A binder for the response regulatory domain-containing protein from Bacteroidota faces a surface of mixed chemistry: methionine, leucine and isoleucine side chains lie next to a proline-containing loop, with acidic residues and lysines around them. The problem is to cover the nonpolar surface without stranding the nearby charges. All structures and binding outcomes here come from computation, not experiment.

Target sequence: MIPLVMCIDDDSMVQMLSEIIFTDHQFCKEVVKAYDGFSALQYFTDQSKLDSKDQQIPRLVFLDISMPISDGWDFLDKFSKNFPSMQPQSKIIVLSSAIHPEEIEMANAHPLVYKYFSKPLEPKHILALKMDPDFSQYFTVN

Starting 93-residue minibinder: HLTEEDLELVEWELQYSFENDGKIYRATFKFEFSKRLFDNAKSFAFNLALMMRNIKADGTETEEEIVAIPNHLLEKFKERMGIDIKLKFEQIN

Folding the sequences together gives this model.
């Protein structure tokens, strides 16, 4: 299982839906839930104050790009500027309810965005990530 | 306390519709609870309706397969929240 995953979404029911799917598929050991970009950035700030051996850095971040108060683009910008040493450790997957091809292309072109998925997170996304070379090491093959 | 949510059980119905390949589909979510739980149930159901639209758009699922994952998730939601949501999925054209 992935040791730590972060989910950034202002909707607690979306957070619960994702946790149900993670549990069903034995995807991760722990989830850090952030309900806005500021809380997510504060988590990384708090971790940066610890010795590196004590840091708990999420290997995977699911980011809702469309959050109204602290949009996901603002999180990406500040994460890029303030935490460059953590960027290789944390793969960012953008989630969006947008249907416009232009927004999808913007997300896929962003240097910090690893993948883009349509909201909500689905079992098919988790199964694809289990086979992804960056994450397959966390999952055993029978 | 005639208006208290805890003293009144009301049947609620939410309908979400989407189109795929000229066909219109409707997911109906029925549940019974107090008004204070309504927003949680509404948000969860809306996200399941989005999931059903995405599954249908992938083009490989029968209608039975489209409801299988949402029904499982509704059972887990009931375990966590105590809200029993009944899903009906149908083509309406």

Two binder helices form the starting interface. On helix 1, F44 and M51 rest against target L17, while S43, N54 and D58 make polar contacts with target D11, E122 and K124, respectively. On helix 2, F77, R80 and M81 gather around target M16. Each substitution below is made in the binder, on the best design so far.

## Mutant 1: W12V

W12V underperforms the starting design in silico. Neither side chain at this strand position holds a contact with the target, so the interface offers no explanation. Removing a large ring may disturb the binder's own packing.

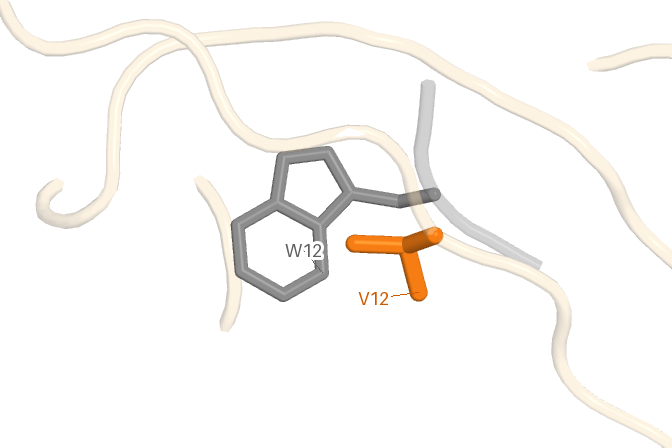
Binder substitution W12V, with the old side chain gray and the new one orange; target residues, blue in these close-ups, are too distant to appear. Throughout, dashed lines are the polar contacts of just the one model drawn; some don't hold up in repeat predictions, and the text doesn't count them.

## Mutant 2: M51F

M51F underperforms by a wide margin. The methionine spans target L17, P120 and E122, whereas the phenylalanine mutant has no reliably modelled binding mode. A flexible chain can probably follow this junction of helix and loop better than a rigid ring.

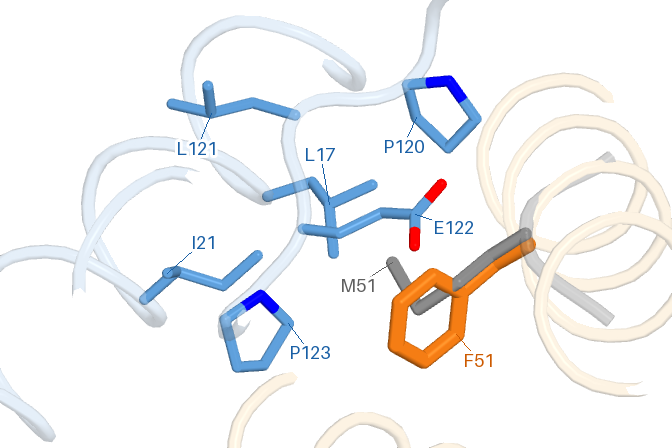
M51F beside target L17, I21 and P120 through P123.

## Mutant 3: F77L

With F77L, the design badly underperforms in silico. The helix 2 phenylalanine lies against target M13 and M16; with leucine, the complex cannot be placed with confidence. Sulfur-containing side chains pack well on aromatic faces, which may be what leucine fails to supply.

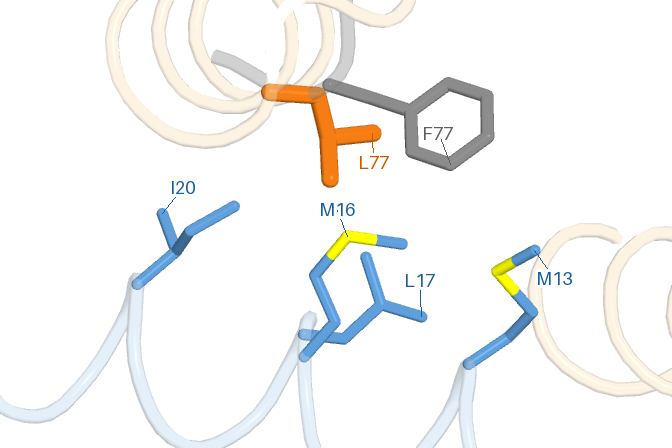
F77L with target M13, M16, L17 and I20.

## Mutant 4: M51V

The M51V mutant underperforms. Valine keeps target P120 but loses L17 and E122, and binder N54 loses its hydrogen bond to the target K119 backbone. Together with M51F, this suggests that the position needs both reach and flexibility.

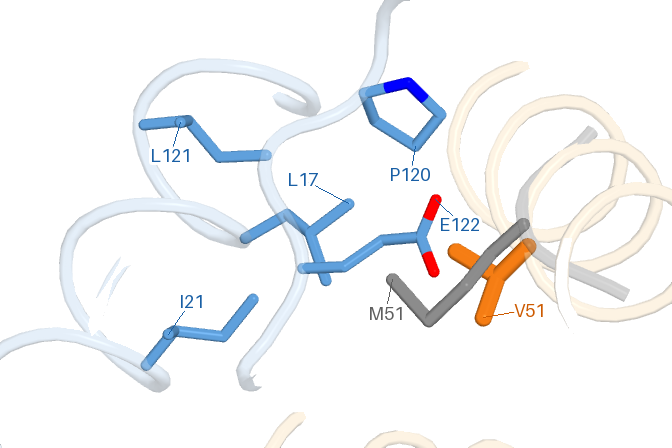
M51V near target L17, I21, P120, L121 and E122.

## Mutant 5: F44E

F44E heavily underperforms in silico. The original ring covers target L17 and I20, and glutamate leaves the docking uncertain. Burying a carboxylate against hydrocarbon likely costs hydration that nothing repays.

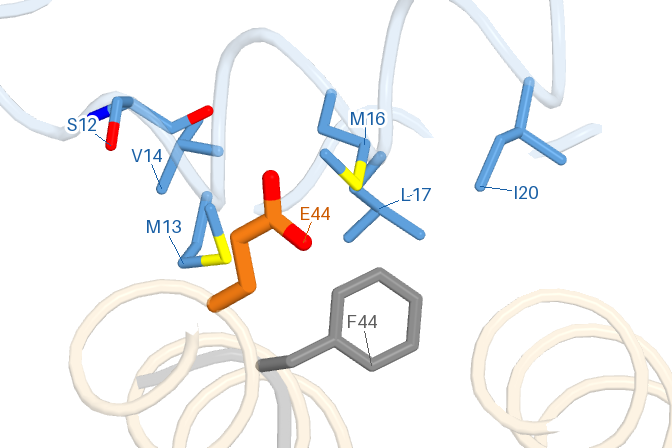
F44E laid onto the earlier pose, near target M13, M16, L17 and I20.

## Mutant 6: N47D and R80Y

Together, N47D and R80Y underperform severely. Binder N47 only grazes target D11, V14, L17 and P120, while R80 lies along target M16 and I20 and forms a salt bridge with E19. No dependable arrangement emerges for the mutant. A new negative charge near target D11 and the removal of the salt bridge are both plausible causes.

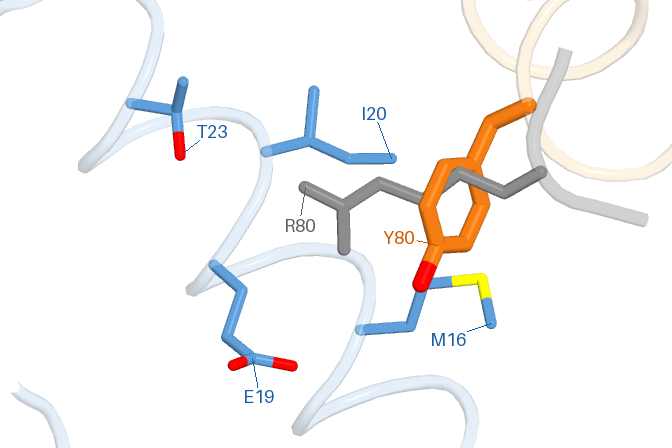
R80Y laid onto the earlier pose, with target M16, E19, I20 and T23.

## Mutant 7: N54R and R80N

The pairing of N54R with R80N falls far short in silico, underperforming the starting design. Binder N54 originally hydrogen-bonds to target E122 and the K119 backbone, and the mutant's placement is unresolved. Arginine may be too long for those bonds, and asparagine too short to replace R80, but their effects cannot be separated.

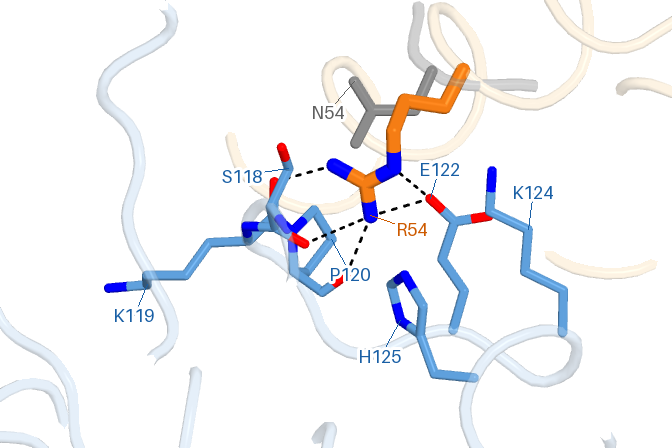
N54R beside target S118, K119, P120, E122, K124 and H125.

## Mutant 8: D39G and K56I

D39G with K56I outperforms the starting design by a wide margin in silico. Neither helix 1 position steadily touches the target before or after, and binder N54 even loses its bond to the target K119 backbone. The contacts do not explain the gain, and neither substitution can be credited alone. Both carry forward in the new best design so far.

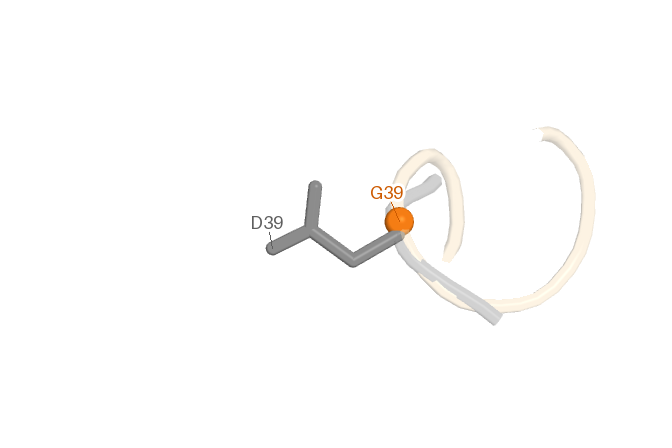
D39G, with no target residue close enough to draw.

## Mutant 9: F44L

F44L performs about level with the best design so far, which stays in place. Leucine only brushes target M13 and L17, where phenylalanine packed against L17 and I20. Binder F77 picks up target L17 and I20, while binder M51 and H72 lose packing on L17 and D24, respectively. Unlike glutamate, a smaller nonpolar residue seems tolerable, perhaps because F77 compensates.

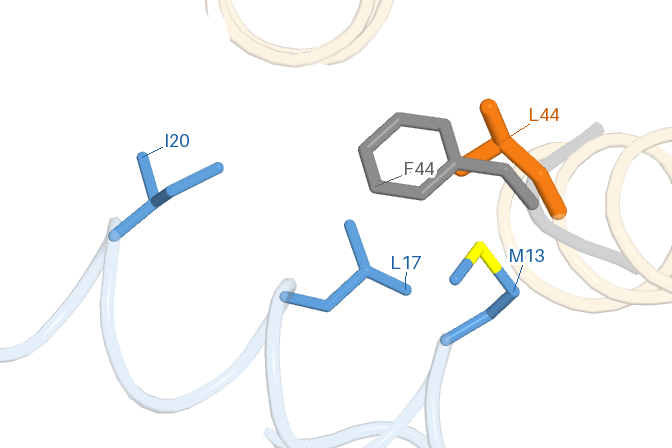
F44L with target M13, L17 and I20.

## Mutant 10: L73W

In silico, L73W greatly underperforms. Leucine on helix 2 contacts target L17 and I20, and tryptophan adds I21. However, binder F44 and R80 both lose target I20, suggesting that the bulky double ring crowds its neighbors.

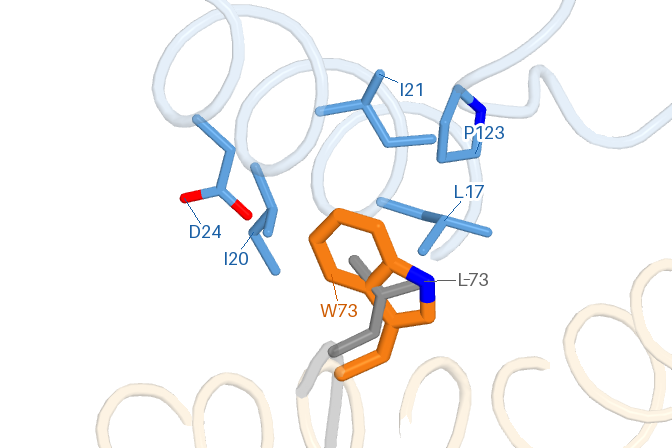
L73W among target L17, I20, I21, D24 and P123.

## Mutant 11: L48I

L48I makes little difference to predicted performance and is not kept. Both isomers sit at the edge of contact with target L17, so shifting the branch point leaves the local chemistry much the same.

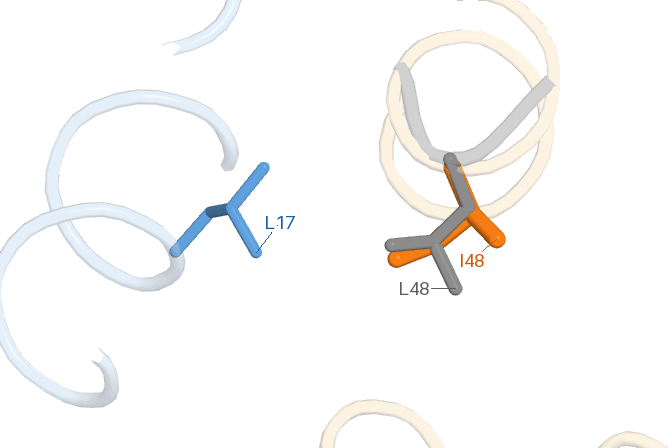
L48I next to target L17.

## Mutant 12: L48E

The L48E mutant underperforms drastically in silico. Leucine's contact with target L17 is marginal, yet glutamate yields no trustworthy model of the complex. Since isoleucine is tolerated, the likely problem is charge in a nonpolar setting, whether at the interface or within the binder.

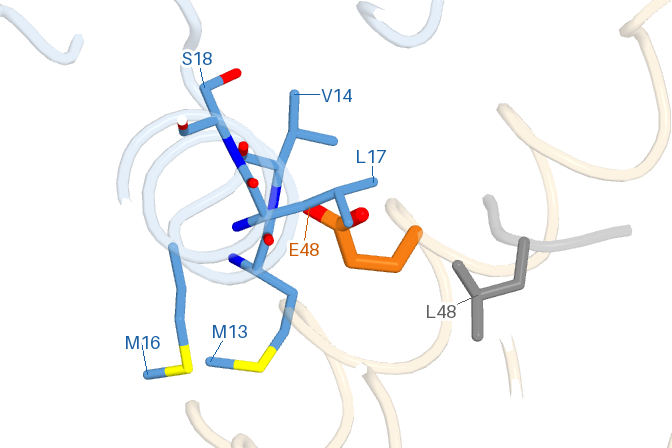
L48E laid onto the earlier pose, near target M13, V14, M16, L17 and S18.

## Mutant 13: E5D and N47Q

E5D plus N47Q roughly ties the best design so far, and neither is adopted. Binder position 5, in a loop, has no lasting target contact either way. Glutamine turns asparagine's glancing contacts into packing on target V14 and L17, and binder N54 regains its bond to the target K119 backbone. These additions bring no clear predicted benefit.

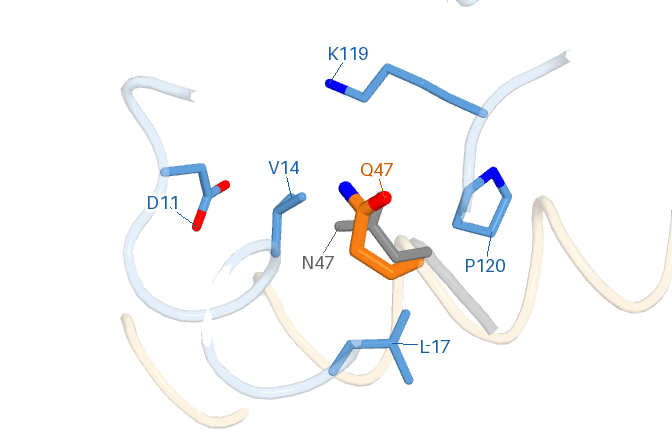
N47Q with target D11, V14, L17, K119 and P120.

## Mutant 14: N47I

N47I underperforms in silico. Isoleucine packs more closely than asparagine against target M13, V14 and P120, but binder F44 loses target I20. A branched hydrocarbon may suit this spot near target D11 less well than a neutral amide does.

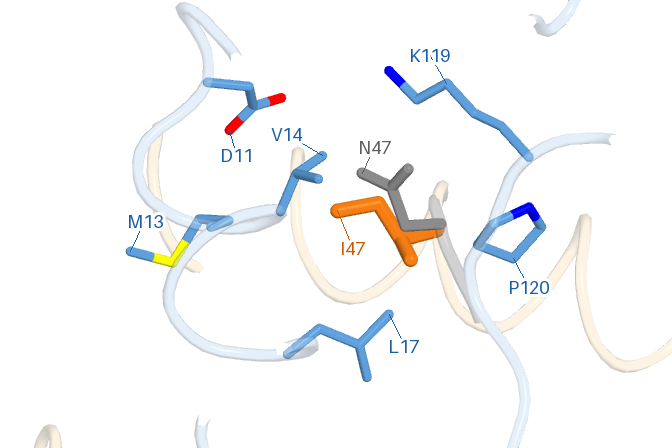
N47I near target D11, M13, V14, L17, K119 and P120.

## Mutant 15: F44Q and L50M

Combining F44Q and L50M gives a mutant that underperforms sharply. Binder F44 had covered target L17 and I20, and L50 had skimmed K119 and P120; now the binding geometry is uncertain. A polar residue hurting at position 44 would agree with F44E and F44L, although L50M may contribute.

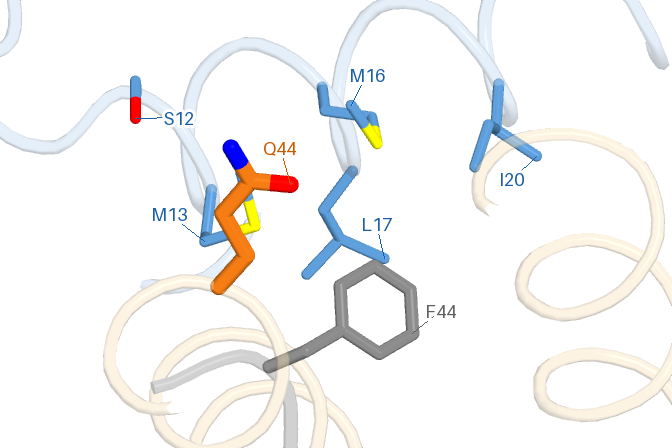
F44Q laid onto the earlier pose, with target S12, M13, M16, L17 and I20.

## Mutant 16: L73Y

L73Y outperforms the best design so far in silico and is kept. Tyrosine retains target L17 and I20 and adds I21. Binder F44 trades target I20 for M13, and binder L48 now packs against target L17, while binder I69 and F77 lose target P123 and M16, respectively. Tryptophan reaches the same three residues, so that reach alone cannot explain the gain. The narrower ring may fit better, leaving binder R80 on target I20.

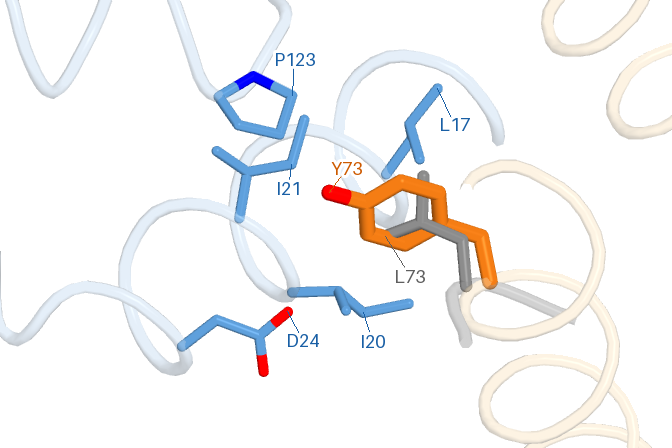
L73Y among target L17, I20, I21, D24 and P123.

## The final design

The best design overall carries D39G, K56I and L73Y. It far outperforms the start in silico, with a confidently predicted interface.

Final sequence: HLTEEDLELVEWELQYSFENDGKIYRATFKFEFSKRLFGNAKSFAFNLALMMRNIIADGTETEEEIVAIPNHYLEKFKERMGIDIKLKFEQIN

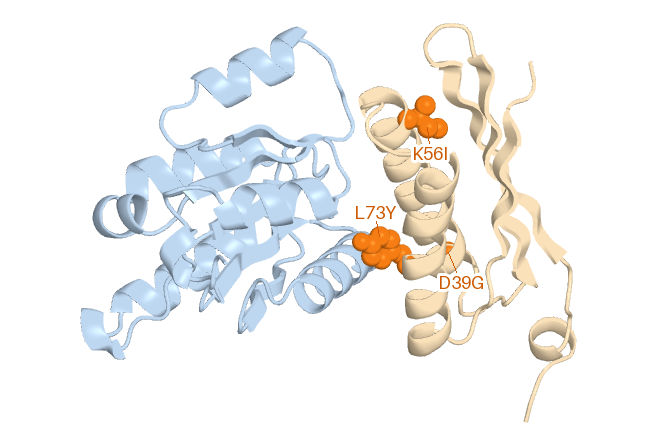
The final complex, with the target pale blue, the binder pale orange and the side chains that differ from the start as orange spheres.

## What this target wants

The predictions favor closely fitted nonpolar cover over target M13, M16, L17, I20 and I21. On binder helix 1, that means phenylalanine or leucine at 44, leucine or isoleucine at 48, and flexible methionine at 51 to span target L17 and P120. On helix 2, they favor tyrosine at 73 and phenylalanine at 77, with R80 and M81 remaining against target M16.

Around this core, the modelled polar contacts pair binder S43 with target D11, N54 with E122 and the K119 backbone, D58 with K124, and H72 with D24, though none is tested in isolation. A neutral amide suits binder position 47. Away from the interface, the predictions favor keeping binder W12 and taking G39 and I56 as a pair.

They disfavor glutamate at binder position 44 or 48, phenylalanine or valine at 51, isoleucine at 47, tryptophan at 73 and leucine at 77. Both double mutants that replace R80 also fare poorly. On this surface, extra contacts alone do not ensure better predicted binding.